Mutations in a nanobody designed against a BolA family transcriptional regulator

Target, a BolA family transcriptional regulator: MTPEQLQALIRRSLPDAEVHAEDLTGTRDHWRLTVISEAFEGERLVAQHRMINEALAAQLKDNTIHALSLKTYTPARWAEAN

Starting nanobody, numbered sequentially along the chain: QVQLQESGGGLVQAGGSLRLSCAASGSTSGIKFMGWYRQAPGKQREFVAISFTSRTHYAGSVKGRFTISRDNAKNTVYLQMNSLEPEDTAVYYCNVLRGFRRYWGQGTQVTVSA

Here is the predicted structure of the unmutated complex.
């Protein structure tokens, strides 16, 4: 699995998303994802993370993705924190 | 990869207006996030206004007085600042996010006198 494939899967659900995918181990199955999207507006962190986990559900279920670390932001929260 | 050039700062009396511009050059395709931050003396840099795709977001302290806009053909973002107050005095920085790298301009000074 590649960063581009991860970005494409997330953008199917979140078309506006800015996505950074970091391969933590070099094995293309341990990922850190940072996602910025307007779709997170008004959503608690758990719900934001659920949106990403649902977009990647097949890959999590079949172990194509073995480990996933998420950071999710609205554009305003990204601007405030970064 | 991305170079930013701010302009439009200066000295203005309270109640006045200024328009800031920031032109982006270099590898500018696909930029979704463009924005303005400011840093007053002795304070941390704070977000002022951002444009993300087709939406805009403002810090509470500037909402209703400042307007961000962008010209995607010129890769330029603007900040129209109306009803300026002395507390708006700061160095204003342009920022873009590309490939999850943040690029900053050198800043432009805005000084609002009573």
């Amino acid at each position: 699995m590649t960063p581009e494939q991860l970005q494409a899967l997330i953008r199917r659900s979140l078309p506006d998303a800015e996505v950074h995918a970091e391969d933590l181990t070099g094995t293309r199955d341990h990922w850190r994802l940072t996602v910025i999207s307007e779709a997170f507006e008004g959503e608690r962190l758990v719900a934001q993370h659920r949106m990403i986990n649902e977009a990647l559900a097949a890959q999590l279920k079949d172990n194509t993705i073995h480990a996933l670390s998420l950071k999710t932001y609205t554009p305003a929260r990204w601007a405030e924190a970064n | 990869q991305v170079q930013l050039q701010e302009s439009g700062g200066g000295l203005v009396q309270a109640g006045g207006s200024l328009r800031l511009s920031c032109a982006a050059s270099g590898s500018t395709s696909g930029i979704k996030f463009m924005g303005w931050y400011r840093q007053a003396p002795g304070k941390q840099r704070e977000f002022v206004a951002i444009s993300f795709t087709s939406r805009t977001h403002y810090a509470g302290s500037v909402k209703g007085r400042f307007t961000i806009s962008r010209d995607n053909a010129k890769n330029t973002v603007y900040l129209q600042m109306n009803s300026l107050e002395p507390e708006d005095t700061a160095v204003y920085y342009c920022n873009v996010l590309r490939g999850f790298r943040r690029y900053w301009g050198q800043g432009t000074q805005v000084t609002v006198s009573a």

All structures and outcomes described here are computed predictions, not measurements of binding.

Trial 1. If we introduce K32R, F33Y and F52H into the starting design, the first parent, we see much looser predicted binding. In the parent's CDR1, K32 hydrogen-bonds to the target backbone at D16 and A17, while F33 rests against target W78 and A79. F52, in CDR2, lies across target D16, E18, I36, E38 and P75. The variant cannot be placed reliably on the target, so its contacts are unknown and no single mutation can be blamed.

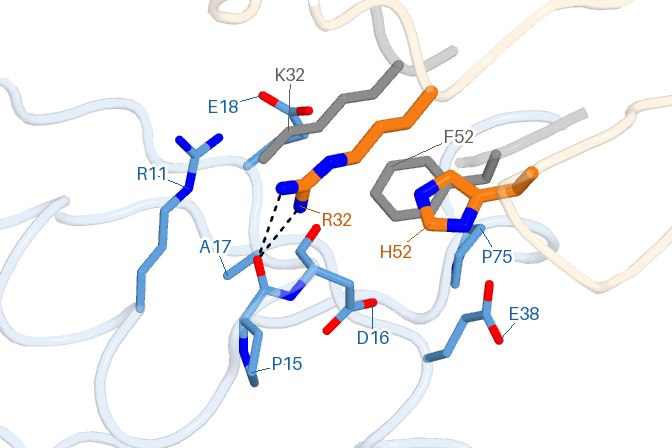
K32R and F52H near target R11, D16, E18, E38 and P75, with old side chains in gray, new ones in orange and target residues in blue. Here and below, any dashes link polar atoms that lie close in one sampled model; some don't hold up in repeat predictions, and the text doesn't count them.

Trial 2. The variant carrying F33M, F52M and F100L is predicted to bind far more loosely than the parent. F100, in CDR3, covers a broad patch of the target made of strand residues E18, V19, H20, T34 and I36 and the helical W78. All three mutations exchange a flat ring for an aliphatic chain, and no dependable binding position emerges. Hydrophobic character alone may not be enough to replace these rings together.

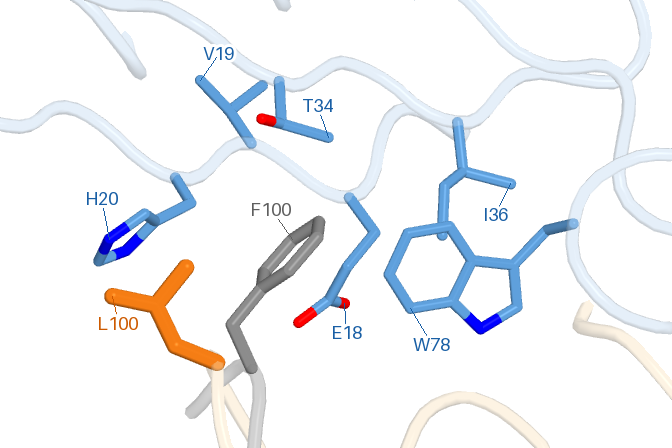
F100L, overlaid on the parent's pose, with target E18, V19, H20, T34, I36 and W78.

Trial 3. The combination of I50M, H57L and F100M is likely a large setback. In the parent's CDR2, I50 touches target P75 and A79, and H57 hydrogen-bonds to target E38 while leaning on A76. Leucine cannot make that bond, and methionine lacks the flat face of F100. Either could matter, but the modelled complex is too uncertain to tell.

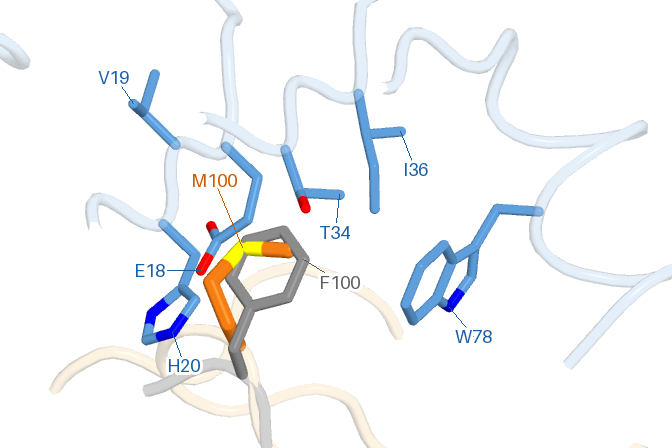
F100M, overlaid on the parent's pose, with target E18, H20, T34, I36 and W78.

Trial 4. With F52A, the modelled complex seems more loosely bound. Alanine keeps contact with target E38 and P75 but no longer reaches D16, E18 or I36. Binder F33 leaves target W78 for E18, I36 and P75, binder I50 loses target A79, and binder H57 loses its hydrogen bond to target E38. The ring at position 52 appears both to fill space and to keep neighboring contacts in register.

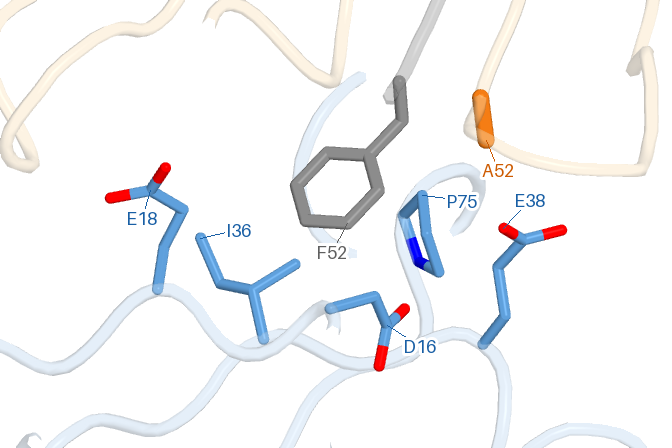
F52A with target D16, E18, I36, E38 and P75.

Trial 5. Evaluated together, R55T, H57Q and F100S give a binder predicted to bind much more weakly than the parent. The parent's R55 and H57, both in CDR2, meet target E38. Threonine removes a positive charge beside that glutamate, and serine is too small to cover the patch beneath binder F100. These are plausible costs, though the variant has no trustworthy pose in which to check them.

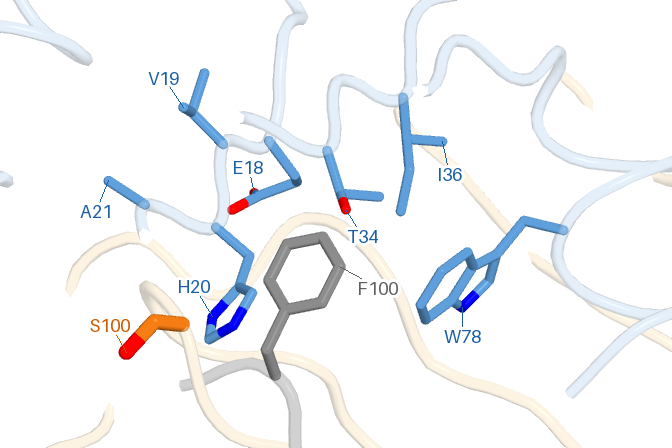
F100S with target E18, V19, H20, T34, I36 and W78.

Trial 6. If we introduce R55E, G99K and F100K, the prediction is much looser binding. R55E puts a negative charge at a position next to target E38. In CDR3, lysines replace G99, which only grazes target E18, and the ring of F100. The model finds no settled arrangement. Repulsion at position 55 and a charge on the partly nonpolar surface under position 100 could both contribute.

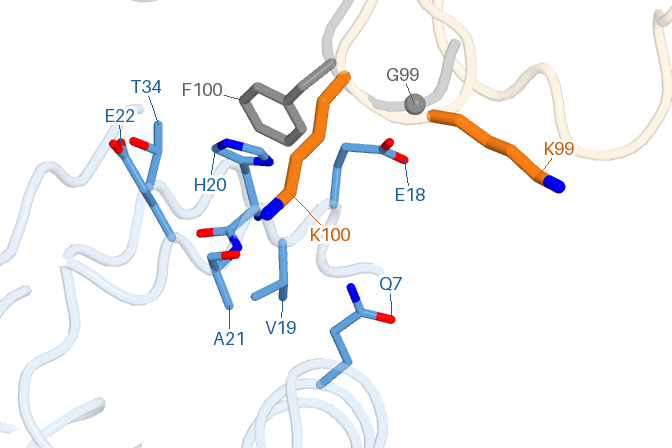
F100K and G99K, overlaid on the parent's pose, with target Q7, E18, V19, H20, E22 and T34.

Trial 7. The F52Y variant is predicted to bind more tightly than the parent. Tyrosine retains the phenylalanine's contacts with target D16, E18, I36, E38 and P75 and adds hydrogen bonding to the backbone of D16, E18 and I36. Binder K32 also gains a salt bridge with target E18. The gain probably arises because the ring still fills the site while its new hydroxyl reaches main-chain polar groups. This variant becomes the parent.

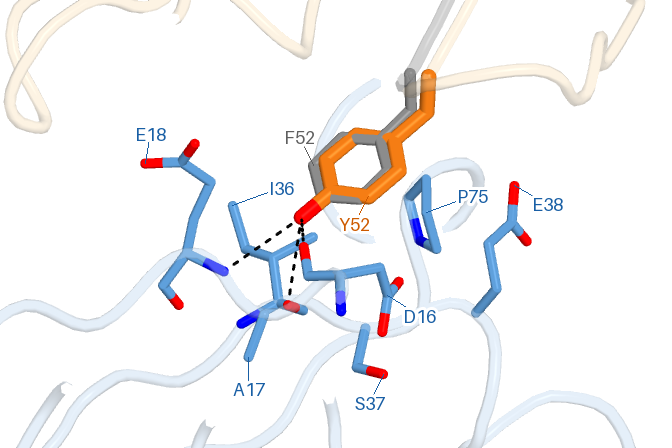
F52Y with target D16, A17, E18, I36, E38 and P75.

Trial 8. The set T53Y, H57Y and R102Q is likely an improvement. In CDR2, T53 only brushes target D16, whereas Y53 lies against both D16 and E38. Y57 gives up the histidine's hydrogen bond to target E38, keeps A76 and extends to E41 and P75. Binder S54 now hydrogen-bonds to E38, which binder Y52 no longer touches. In CDR3, Q102 loses the arginine's hydrogen bond to the backbone of target N82 and is left with marginal contact. Broader coverage by the tyrosines may explain the gain, but no mutation is tested alone. All three are carried into the new parent.

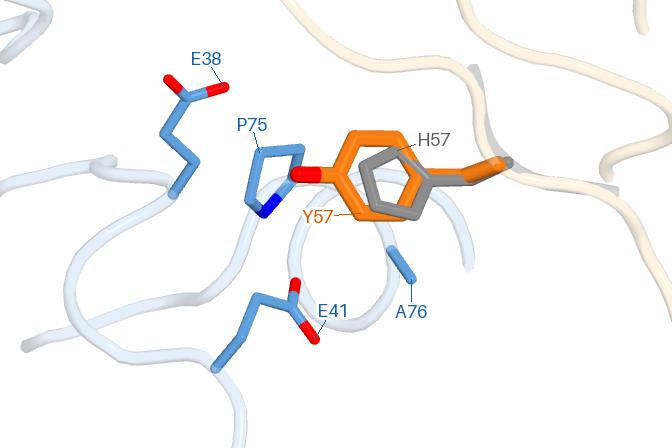
H57Y with target E38, E41, P75 and A76.

Trial 9. With S54D, the complex seems more loosely bound in the prediction. The serine's hydrogen bond to target E38 gives way to a close approach of two negative charges. Nearby, binder R55 gains a salt bridge to E38, and binder Y53 and Y57 gain hydrogen bonds to the target's D16 backbone and E41, respectively. Binder K32 moves away from target R11 but also loses packing against D16 and E18. Repulsion from E38 is the probable cost, and the new bonds do not appear to repay it.

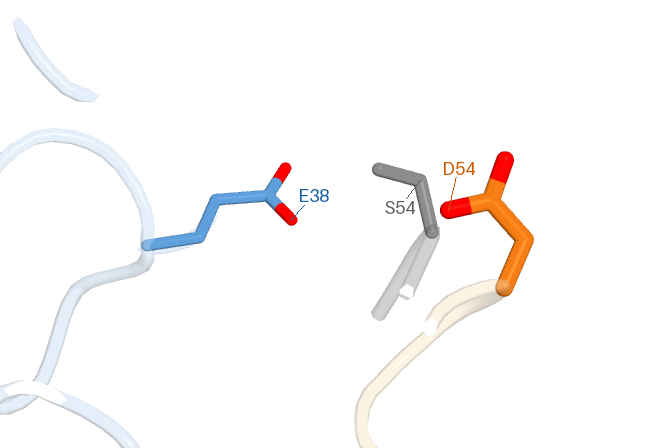
S54D with target E38.

Trial 10. Evaluated alone, G99R is predicted to bind about as strongly as the parent. Neither glycine nor arginine at this CDR3 position keeps a persistent contact with the target. An added positive charge seems to offer little without a partner, even against an acidic surface. The parent keeps G99.

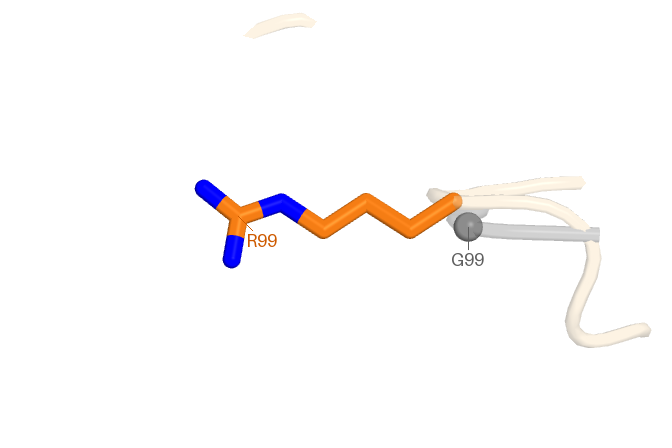
G99R, with no target residue close enough to be drawn.

Trial 11. If we introduce L97I, F100K and Q102I, all in CDR3, predicted binding becomes much looser. The parent's L97 and F100 both lie against target W78, while Q102 hardly reaches target N82. The variant changes the branching of one W78 partner and makes the other charged, and its placement is unreliable. F100K, shared with trial 6, is a suspect, although neither trial isolates it.

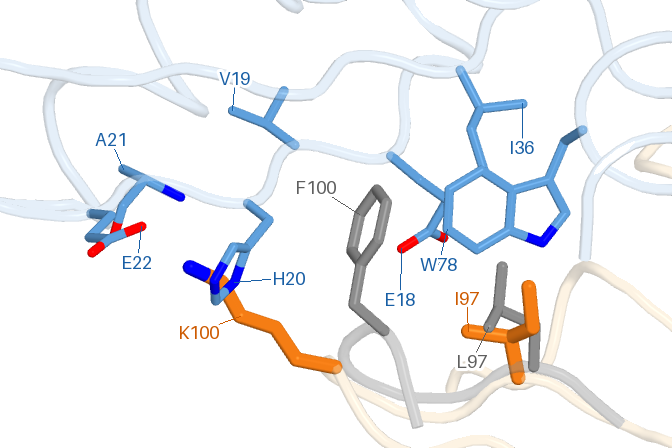
F100K and L97I, overlaid on the parent's pose, with target E18, V19, H20, I36 and W78.

Trial 12. The Q102E variant is expected to bind far more loosely than the parent. Glutamine makes only a glancing contact with target N82, yet with glutamate the model no longer finds a credible complex. The contacts do not explain so large an effect. Because the side chains are almost the same size, charge is the likely cause, perhaps through repulsion from the end of the modelled target chain at N82.

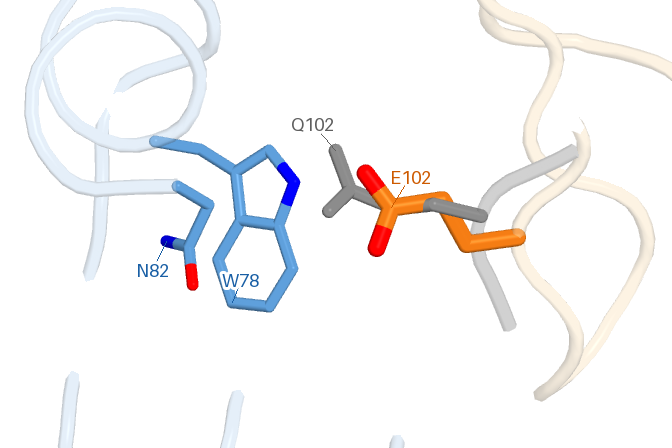
Q102E, overlaid on the parent's pose, with target W78 and N82.

Trial 13. The CDR2 combination Y52S, Y53N and S54N is likely a large setback. S52 hydrogen-bonds to target E38 but loses the tyrosine's packing and its bonds to the backbone of D16, E18 and I36. Neither asparagine holds a lasting contact, where Y53 and S54 both engage the target. Binder K32 trades its salt bridge with target E18 for a backbone hydrogen bond at D16. Binder F33 picks up target I36 and P75, as in trial 4, which suggests that it shifts into space vacated at position 52. Small polar residues seem unable to replace this stretch of the loop.

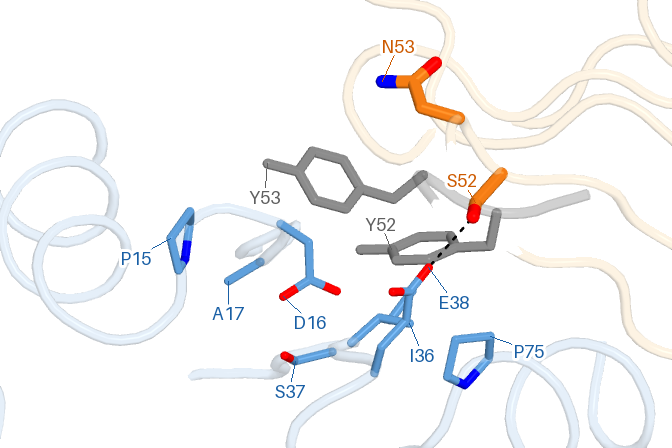
Y52S and Y53N with target D16, A17, I36, E38 and P75.

Trial 14. With F100M, the modelled complex seems more loosely bound. Methionine still reaches target E18, H20, T34, I36 and W78 but loses V19. This trial isolates a mutation seen in trial 3, now on a later parent, and shows a predicted cost even when most contacts survive. A rigid, flat ring probably fits the face of the target's strands better than a flexible chain does.

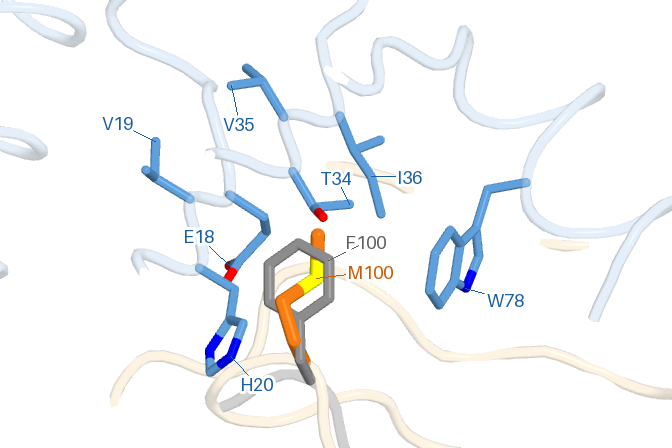
F100M with target E18, V19, H20, T34, I36 and W78.

Trial 15. Evaluated against the parent, S29D is expected to bind about equally well. This CDR1 position has no stable contact with the target as either serine or aspartate. In contrast to positions 54 and 102, it tolerates a negative charge, presumably because it lies clear of the interface. The mutation is not kept.

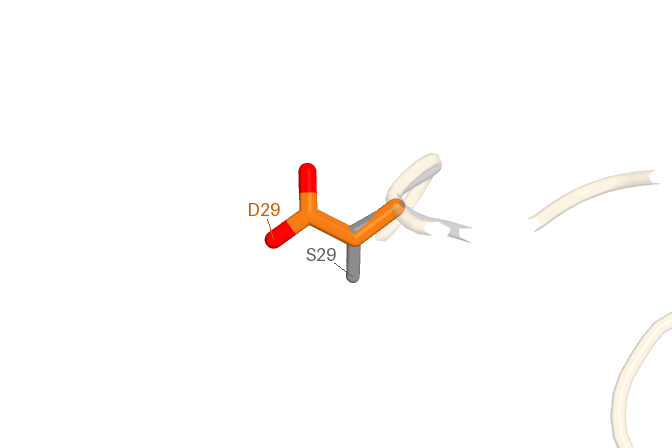
S29D, with no target residue near enough to be shown.

Trial 16. If we introduce S54K, predicted binding holds steady. Lysine loses the serine's hydrogen bond to target E38 and only skims that residue, forming no salt bridge. The hydrogen bond therefore seems dispensable, which supports repulsion as the reason for the S54D result. The parent retains S54.

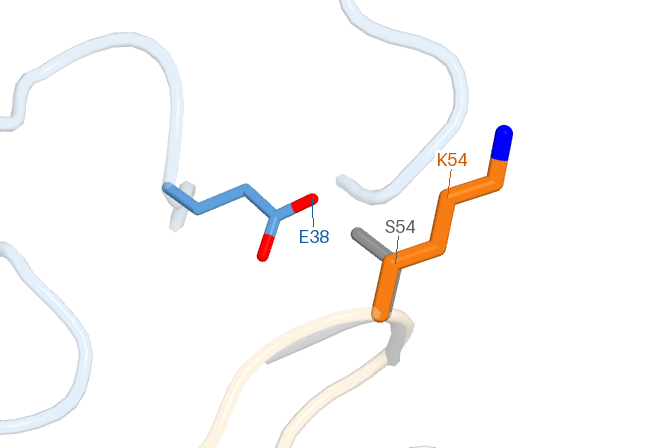
S54K with target E38.

Trial 17. The variant carrying F33L, Y52E and Y57I is predicted to bind far more loosely than the parent. It removes the rings that meet target W78 and A79 (binder F33), D16, E18, I36 and P75 (binder Y52), and E41, P75 and A76 (binder Y57). It also puts a carboxylate at a position flanked by acidic target residues. No reliable pose results, so lost packing cannot be separated from repulsion.

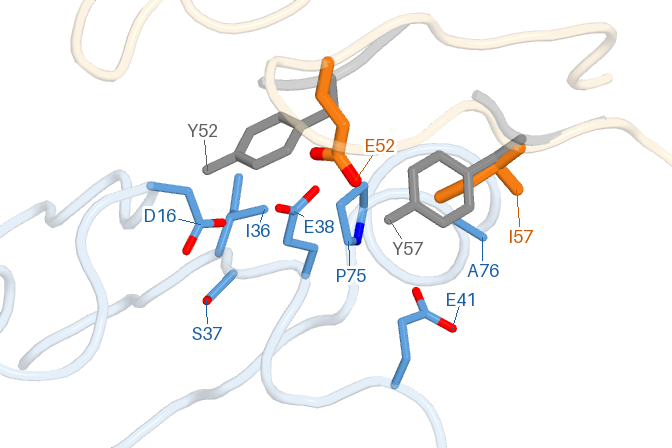
Y52E and Y57I, overlaid on the parent's pose, with target D16, I36, E38, E41, P75 and A76.

Trial 18. The set Y52L, L97Y and F100N is likely a large setback. Leucine cannot reproduce the hydrogen bonds from binder Y52 to the target backbone, asparagine is smaller and more polar than F100, and tyrosine adds bulk beside target W78. The variant's position on the target is unresolved. The result agrees with the single mutations at 52 and 100 but says little about L97Y itself.

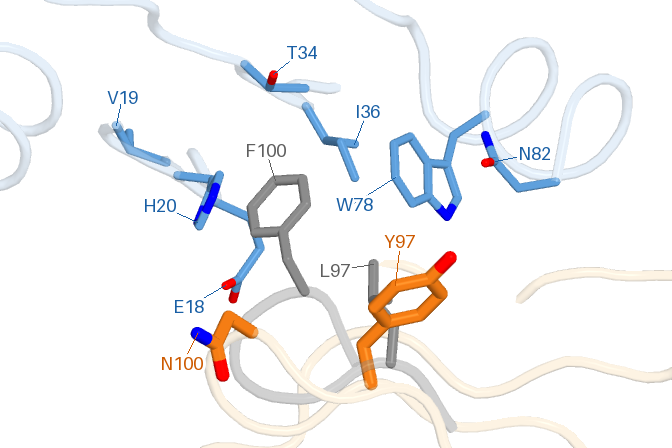
F100N and L97Y, overlaid on the parent's pose, with target E18, H20, I36, W78 and N82.

Trial 19. With K32R, the modelled complex seems just as tightly bound. Arginine keeps the salt bridge to target E18, the contact with D16 and the proximity to the like-charged R11. It adds hydrogen bonds to the target backbone at P15 and D16 but packs less against E18. Either basic residue appears to serve, so K32R is unlikely to explain trial 1 on its own. The parent keeps K32.

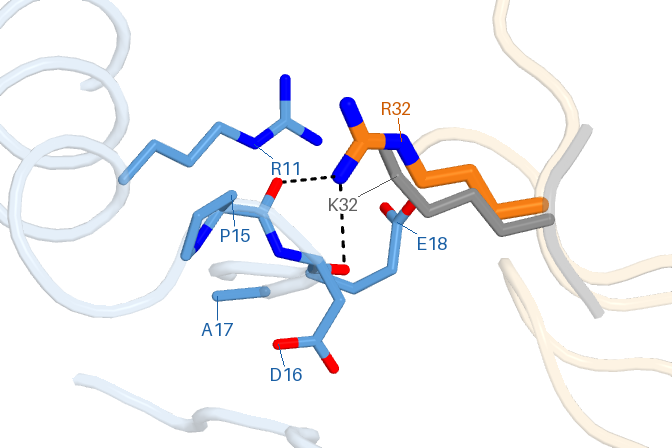
K32R with target R11, P15, D16, A17 and E18.

The best design overall is the one from trial 8, carrying F52Y, T53Y, H57Y and R102Q. It is predicted to bind far better than the starting design, and its modelled interface is of moderate confidence.

Final sequence: QVQLQESGGGLVQAGGSLRLSCAASGSTSGIKFMGWYRQAPGKQREFVAISYYSRTYYAGSVKGRFTISRDNAKNTVYLQMNSLEPEDTAVYYCNVLRGFRQYWGQGTQVTVSA

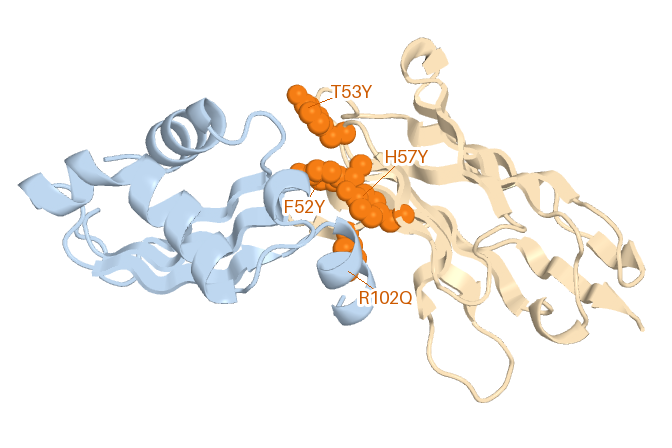
The whole final complex, with the target in pale blue, the binder in pale orange and side chains that differ from the start as orange spheres.

Against this target, the predictions favor aromatic side chains at binder positions 52 and 100. Position 52 does best with tyrosine, which both covers and hydrogen-bonds to the target around D16, E18 and I36. Position 100 does best with phenylalanine, spread over the target's strands and W78. Tyrosines at binder positions 53 and 57 extend the interface over target D16, E38, E41, P75 and A76, although their support comes from a combined trial. Lysine or arginine at binder position 32 pairs with target E18.

The favored design also covers the target's W78 to E80 helical segment with binder F33, I50, L97 and the framework residues Y37 and F47, with Y37 hydrogen-bonding to the backbone of target A79. Binder R55 lies against target E38. None of these is mutated alone, so their individual importance is uncertain.

The predictions disfavor removing the rings at binder positions 52 and 100, and placing acidic residues at position 54, beside target E38, or at position 102, near target N82. Adding charge without a firm partner, as in S29D, G99R and S54K, brings no predicted gain.